The surface this binder covers on its target, a DUF11 domain-containing protein from Mycobacteriales, is a stretch of beta strands and adjoining loops where tyrosines lie among charged side chains. The structures here are modeled, so read every effect on binding as a prediction rather than a measurement.

Target sequence: MGLRRQTAVTLYIGAALAAWAAPVAAADTGPVSVGLTVTPDTAAVGDQVTVVATVANNTPVSVSAALGIENPQYPAQKITAVGGKGCTPRNLQKLIYCGNPALGPGATASITVTLTPTATGTDDFTAYGRITGTDDVYAHATLTVS

Starting minibinder, 94 residues: DEEERKAIIRRLNRFLDDKGFSDDTAQILSDVFGSIKDPKKARSALEDFEKNPKSLKKLLKAMGLSSKDNRKELIKLLKEKFGIEFDEEELEEE

Predicted starting complex, target first:
Amino acid sequence: MGLRRQTAVTLYIGAALAAWAAPVAAADTGPVSVGLTVTPDTAAVGDQVTVVATVANNTPVSVSAALGIENPQYPAQKITAVGGKGCTPRNLQKLIYCGNPALGPGATASITVTLTPTATGTDDFTAYGRITGTDDVYAHATLTVS
Amino acid sequence: DEEERKAIIRRLNRFLDDKGFSDDTAQILSDVFGSIKDPKKARSALEDFEKNPKSLKKLLKAMGLSSKDNRKELIKLLKEKFGIEFDEEELEEE
């Protein structure tokens, strides 16, 4: 009884805090949105880190899209897996790029990169994406390896 | 300079998508462009390819540039035609 009530209050408070952090996602106001996450964003050498980039079609029509993750500090993190349809390494593996996936209205495509850091330091990732007729839109995320 | 290189690669990838190059060919082209030491020469070479996309596609097909050995032929072409210097050690490491 009390745990469910206290849990419900905690969940609402937690959700409200997450919702406040989420309003920055109002970047969804344009025809294309790009997201980038690094999980965990702090790691040790030898840990597994997952980098996910997304591109969203915010228009009412089907489009072609492109999505890339730039990693200029490669090979400080060894890439062990790449997930995503039609994604290839480019620019001496300093870019993972997926060109021309078809996206229906409101649809999203993603790249998932699994990596293992081999050196300490800070790595700044940039994702960029576009849909038919747009310029590139960017997102940024940082990995700290200690 | 690093930001200029990234911008050139983004422009290259848009061009290659628009012209329908295969992923294998796009990987080779991006690796070669990414190893060019002078970003201004990389930009000039990309602009020349944008003006003559059929010529580039025909040349790459005729040269069979879908492997590491064929990268050396493309590098030789870019050195001769455009006077481009490359970081060849970085190409071999990748």
């Amino acid at each position: 009884m009390g745990l469910r009530r206290q849990t419900a209050v905690t969940l609402y408070i937690g959700a409200a805090l997450a919702a406040w952090a989420a309003p920055v996602a109002a970047a969804d106001t344009g025809p294309v949105s790009v997201g980038l996450t690094v999980t965990p964003d702090t790691a040790a050498v030898g840990d597994q880190v997952t980098v996910v980039a997304t591109v969203a079609n915010n228009t009412p029509v089907s489009v072609s899209a492109a999505l890339g993750i730039e990693n200029p500090q490669y090979p400080a993190q060894k890439i062990t897996a790449v997930g995503g349809k039609g994604c290839t390494p480019r620019n001496l593996q300093k870019l993972i790029y997926c060109g021309n996936p078809a996206l229906g209205p409101g649809a999203t495509a993603s790249i998932t990169v699994t990596l293992t850091p081999t050196a300490t330091g800070t790595d700044d990732f940039t994702a960029y994406g576009r849909i038919t007729g747009t310029d590139d839109v960017y997102a940024h995320a940082t990995l700290t390896v200690s | 300079d690093e930001e200029e290189r990234k911008a050139i690669i983004r422009r290259l990838n848009r061009f290659l998508d628009d012209k329908g190059f295969s992923d294998d060919t796009a990987q080779i082209l991006s690796d070669v462009f990414g190893s060019i030491k002078d970003p201004k020469k990389a930009r000039s070479a990309l602009e020349d390819f944008e003006k003559n996309p059929k010529s580039l596609k025909k040349l790459l097909k005729a040269m069979g540039l879908s492997s590491k050995d064929n990268r050396k032929e493309l590098i030789k072409l870019l050195k001769e035609k455009f006077g481009i210097e490359f970081d060849e050690e970085e190409l071999e490491e990748e």

The binder's first helix lies across target E70, Y97, Y128, R130, D136 and Y138. Its second helix follows the target from T88 to L92, and its sixth reaches target L92 and K94. Below, target residues are marked as such, and all others belong to the binder. Each round mutates the best design so far, called the reference.

Round 1. Is binding to the target preserved in the R10V+R14S+Q27I+E94W variant?

Result: No, predicted binding is greatly reduced. In the reference, R10 and R14 on the first helix form salt bridges with target E70 and D136, respectively. Valine and serine lack the charge and reach for these, which may explain why the variant has no reliable placement, although the other mutations could contribute.

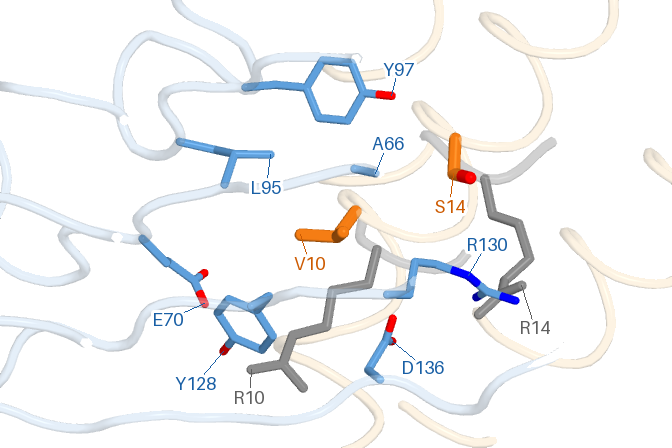
R10V and R14S near target E70, Y128 and D136, with old side chains gray, new ones orange and target residues blue. The close-ups each come from a single predicted structure, whose polar contacts are dashed; the discussion ignores those that don't recur across predictions.

Round 2. Hypothetically, would N13W+D17L+A26M+L91Y make this binder worse or better at binding the target?

Result: Much worse, by prediction. N13 hydrogen bonds to target R90, while D17 hydrogen bonds to target Y97 and pairs with target R130. The variant cannot be positioned with confidence, plausibly because hydrophobic side chains replace these polar partners.

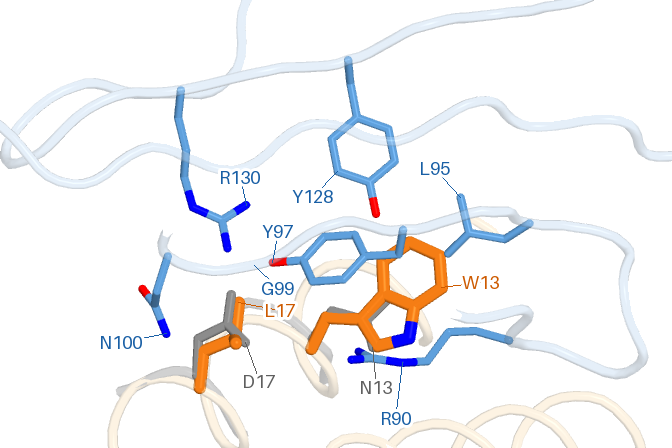
D17L and N13W, laid onto the reference pose, near target R90, Y97 and R130.

Round 3. How does K6F+E94N look for binding?

Result: Promising: predicted binding improves. K6 rests against target E70, whereas the broader ring of F6 also reaches target P72 and K94. At the binder's tail, N94 settles against target L92 and hydrogen bonds to target Q93, and elsewhere E2 gains a salt bridge with target K94. Either mutation could supply the benefit, and both are carried forward.

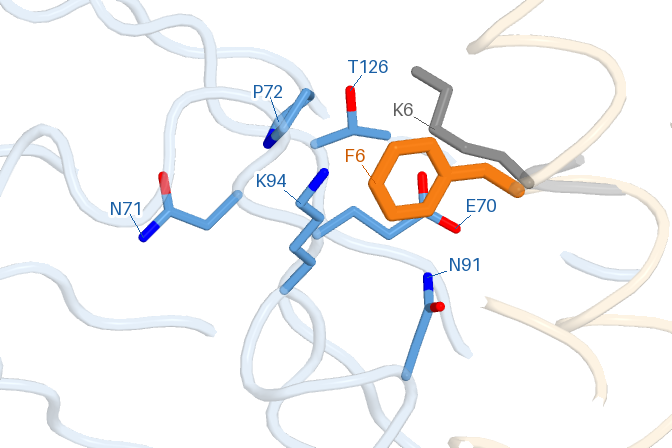
K6F beside target E70, P72 and K94.

Round 4. Would the I9L+N13D+D31S+N94F variant bind the target better or worse than the reference?

Result: Far worse than the reference, as computed. No dependable complex emerges. Serine may be too short to keep the hydrogen bonds from D31 to the backbone of target N91 and L92, and a phenylalanine side chain cannot hydrogen bond to target Q93.

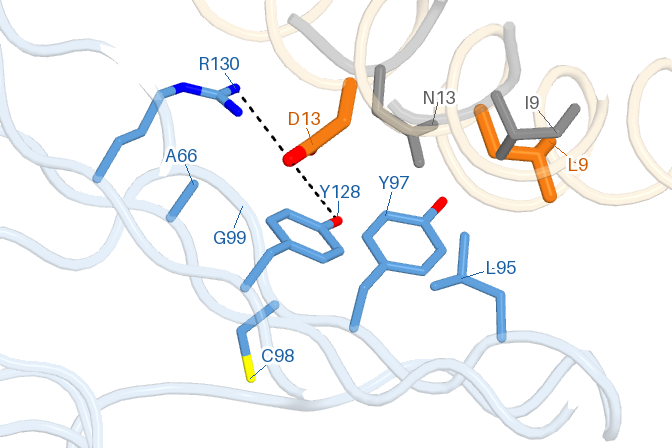
N13D and I9L with target L95, Y97 and Y128.

Round 5. Does the E2V+R10Q+D17E variant bind the target less well than the reference?

Result: Yes, it is expected to bind much less well. The mutations remove the charges that pair E2 with target K94 and R10 with target E70, and lengthen the acid facing target R130. Lost salt bridges are a likely cause, though the variant's position is uncertain.

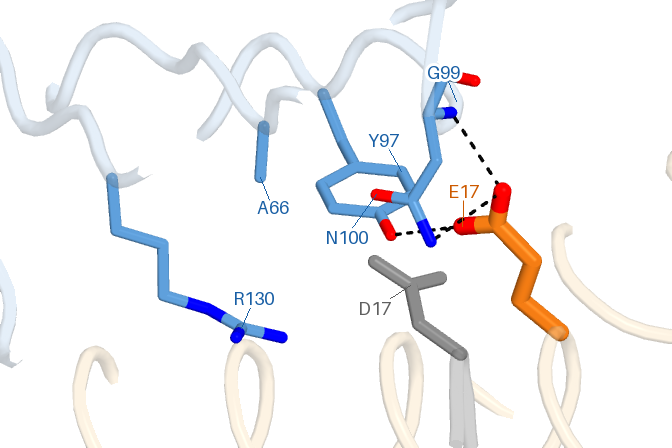
D17E with target Y97, N100 and R130.

Round 6. Is binding preserved in the R10W+G34H+N94T variant?

Result: No, modeled binding falls sharply. W10 spreads over a patch including target A66, Y97 and Y128 and hydrogen bonds to target D136, while H34 bonds to target N91. However, the salt bridges from R10 to target E70 and from E2 to target K94 disappear, and T94 only grazes target L92. The new contacts apparently cannot make up for those lost.

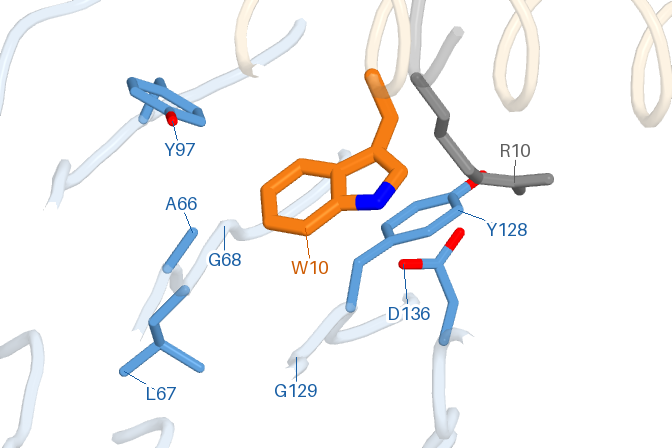
R10W among target A66, Y97, Y128 and D136.

Round 7. Hypothetically, would N13W+L91W+N94L make binding worse or better?

Result: Far worse, in the prediction. The reference has hydrogen bonds from N13 to target R90 and from N94 to target Q93. Exchanging these small amides for hydrophobic groups probably sacrifices the bonds, but there is no trustworthy structure to confirm it.

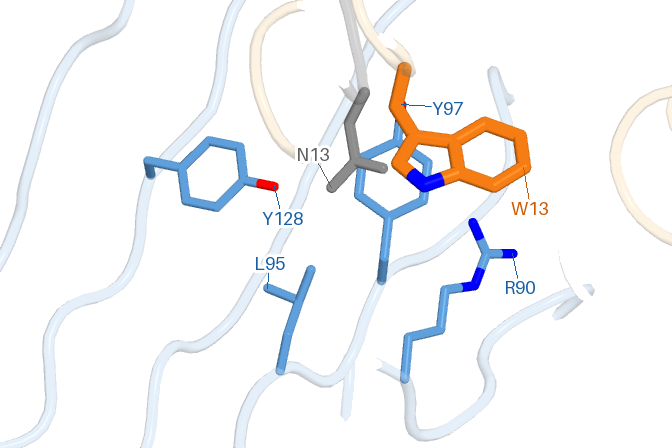
N13W with target R90, L95 and Y97.

Round 8. How does N13Q+D23N+L29V+S35A look for binding?

Result: Promising, with better computed binding. Q13 keeps the hydrogen bond to target R90 and the contact with target Y97, and its extra length reaches target L95. On the second helix, N23 trades a salt bridge with target R90 for a hydrogen bond, while V29 and A35 have little or no target contact. E2 loses its salt bridge. The longer amide at 13 is a plausible but unisolated source of the gain, and all four mutations enter the reference.

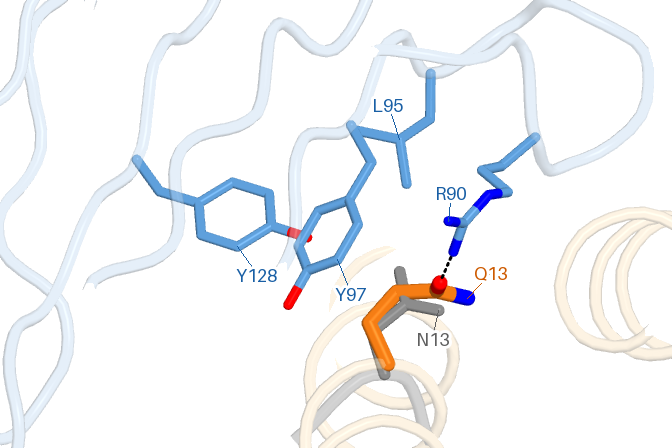
N13Q beside target R90, L95 and Y97.

Round 9. Would the F6W+R10L+R14W variant bind better or worse than the reference?

Result: Much worse, according to the model. Besides their salt bridges, R10 hydrogen bonds to target Y138 and R14 to the backbone of target T134. Hydrophobic replacements would leave target E70 and D136 without these positive partners, perhaps explaining why no clear binding arrangement appears.

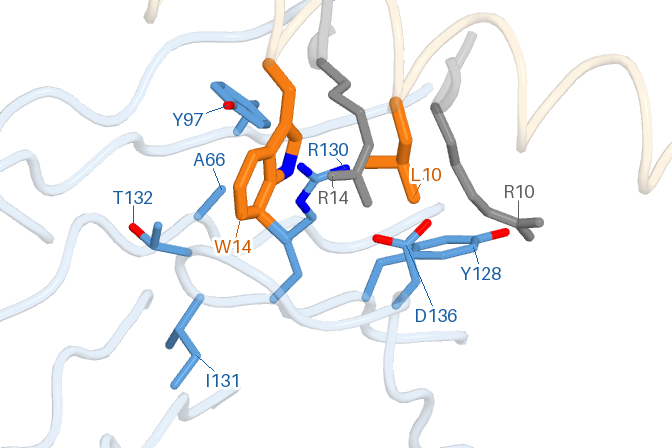
R14W and R10L with target Y128, R130 and D136.

Round 10. Does the R10M+R14N+Q27E+D31T variant bind less well than the reference?

Result: Yes, far less well by prediction. Methionine offers much of the length of R10 but no charge for target E70, and asparagine likewise cannot form a salt bridge with target D136. The hold of D31 on the target backbone may also suffer, though the new contacts cannot be read reliably.

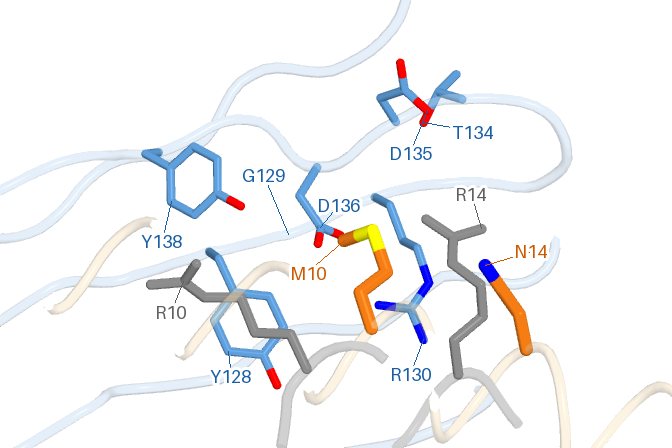
R10M and R14N, laid onto the reference pose, near target Y128, R130, D136 and Y138.

Round 11. Is binding preserved with I9L+R10A+R14T+N23D?

Result: No, it is predicted to drop steeply. The modeled placement is unreliable. N23D merely restores the starting partner of target R90, so suspicion falls more on shortening the arginines that lie against target Y128 and R130. I9L, beside target N91, may also play a part.

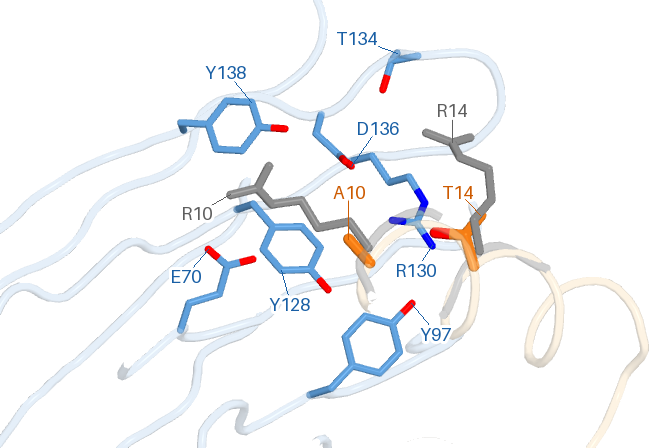
R14T and R10A, laid onto the reference pose, near target E70, Y128 and D136.

Round 12. Hypothetically, would D1S+K19E+E90L make this binder worse or better?

Result: Better, in predicted binding. On the sixth helix, L90 still lies against target L92 but gives up the salt bridge that E90 makes with target K94. Positions 1 and 19 have no lasting target contact, and S30 loses a hydrogen bond to the backbone of target N91. Leucine against leucine is a reasonable match, yet the contacts do not really explain the gain. All three mutations are kept.

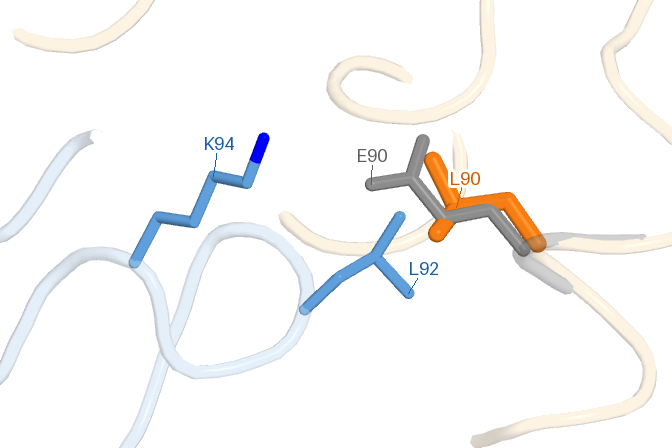
E90L beside target L92 and K94.

Round 13. How does R10L+Q13E+A26G+S30P look for binding?

Result: Poor; modeled binding deteriorates severely. L10 cannot pair with target E70 as arginine does. Glycine and proline may also destabilize the second helix, where S30 leans on target R90. Without a convincing complex, these explanations remain tentative.

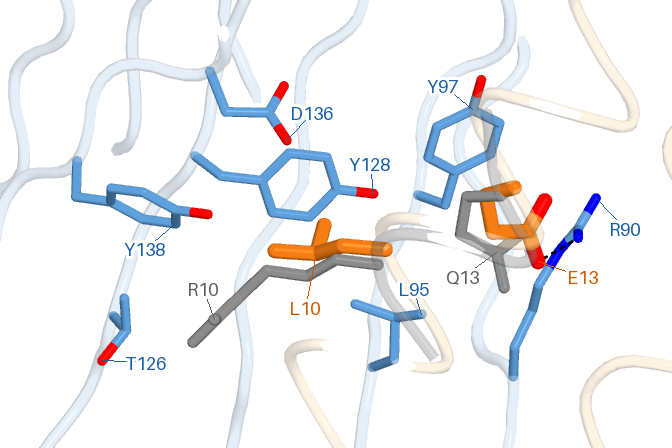
Q13E and R10L with target R90, Y97 and Y128.

Round 14. Would the R10W+Q13V+R14W+D17N variant bind better or worse than the reference?

Result: Far worse, as predicted. The first helix loses the charges that match target E70, D136 and R130, along with the amide that bonds to target R90. The variant finds no well-defined position, suggesting that aromatic bulk is a poor substitute for this polar network.

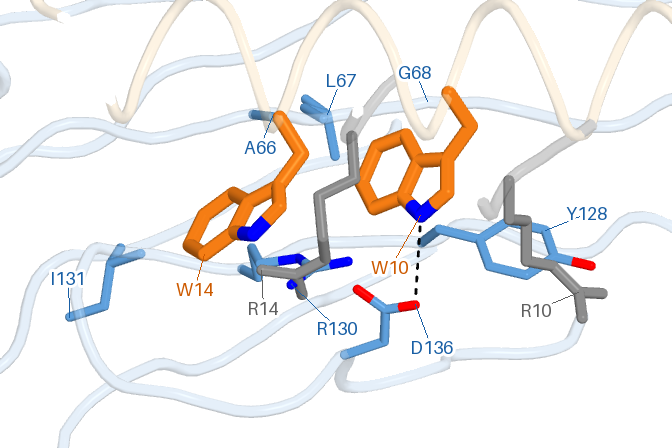
R10W and R14W with target Y128, R130 and D136.

Round 15. Does the F6T+R14Q+D31N+L90I variant bind less well than the reference?

Result: Yes, it is computed to bind less well. T6 keeps target E70 but no longer reaches target P72 or K94. Q14 stays against target R130 without bonding to target T134 or D136. N31 preserves the hydrogen bonds to the target backbone, but both it and I90 lose packing against target L92. Several of these losses probably add up.

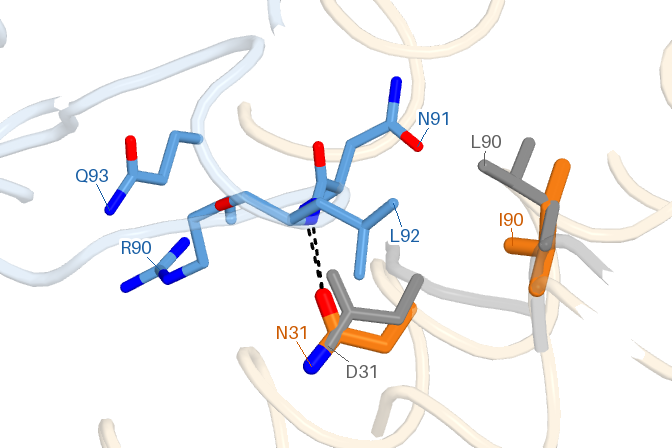
D31N and L90I near target N91, L92 and Q93.

Round 16. Is binding preserved in the E2L+R14W variant?

Result: No, expected binding is greatly reduced. L2 gains contact with target P72 and K94, while W14 remains against target R130 but loses the salt bridge to target D136 and the backbone bond to target T134. R10, Q13 and D17 each shed some packing too. R14W is the likelier cause, although it is not tested alone.

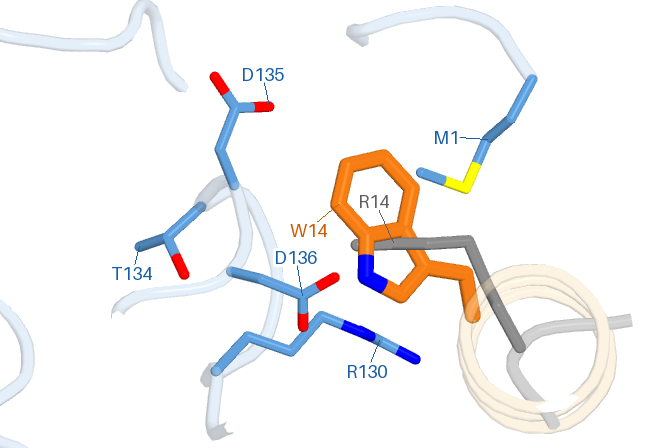
R14W near target R130, T134 and D136.

Round 17. Hypothetically, would F6L+R10A+N23S+N94Q make binding worse or better?

Result: Much worse, as modeled. Alanine cannot reproduce the reach of R10 to target E70, Y128 and Y138, and smaller residues at 6 and 23 may loosen contacts with target P72 and R90. The variant's placement is too doubtful to check this.

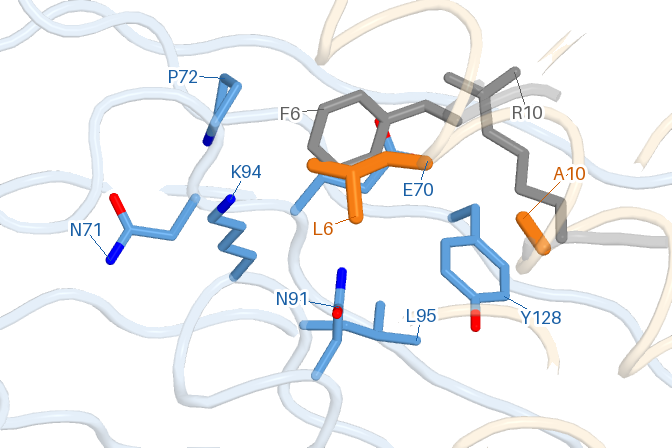
F6L and R10A with target E70, P72, K94 and Y128.

Round 18. How does S55I+S67T+D69E look for binding?

Result: Unremarkable, with predicted binding about the same. These positions on the fourth and fifth helices make no persistent target contact before or after mutation. Some contacts shift at R10, R14 and D17, with little apparent net effect, and the reference stays as it is.

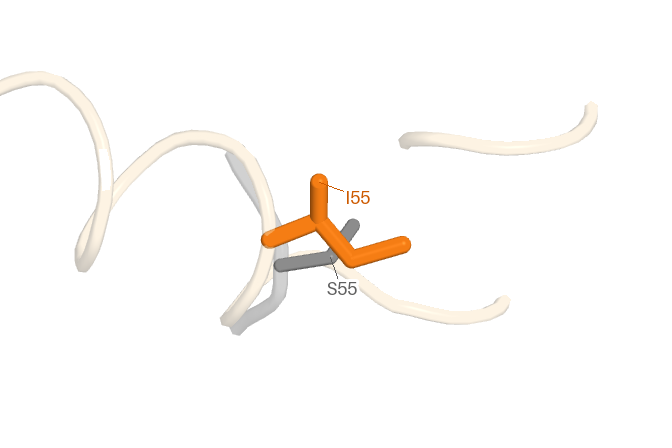
S55I, with no target residue close enough to be drawn.

The best design is the reference from round 12, which carries D1S+K6F+N13Q+K19E+D23N+L29V+S35A+E90L+E94N. It is predicted to bind far better than the starting design, and its interface is modeled with confidence.

Final sequence: SEEERFAIIRRLQRFLDDEGFSNDTAQIVSDVFGAIKDPKKARSALEDFEKNPKSLKKLLKAMGLSSKDNRKELIKLLKEKFGIEFDEELLEEN

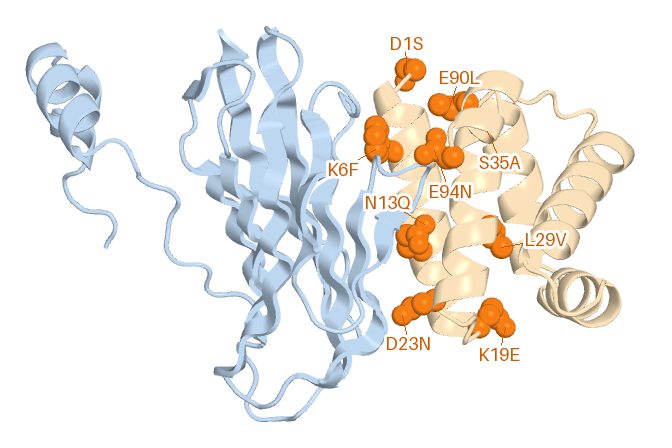
The final complex, with the target pale blue, the binder pale orange and side chains that differ from the start as orange spheres.

For this target, the predictions favor a first helix whose charges complement the surface: arginine at 10 for target E70 and the nearby tyrosines, arginine at 14 for target D136 and the backbone of target T134, and aspartate at 17 for target Y97 and R130. Every variant that changes one of these fares worse, although always in company with other mutations. Around them, the favored design has phenylalanine at 6 against target E70, P72 and K94, isoleucine at 9 against target N91, and glutamine at 13 spanning target R90, L95 and Y97.

On the second helix, the predictions favor a hydrogen-bonding partner for target R90, such as N23, with Q27 and S30 lying against target P89 and R90, and D31 holding the backbone of target N91 and L92. Binder L90 and N94 complete the packing around target L92. Since the gains come in groups, no single mutation can claim them.

The predictions argue against replacing the first helix's salt bridges with neutral or hydrophobic side chains, even large ones that touch more of the target. More tentatively, they disfavor hydrophobic or acidic residues at 13, smaller residues in place of F6, and helix breakers in the second helix. What they favor is added packing that leaves the charged core intact.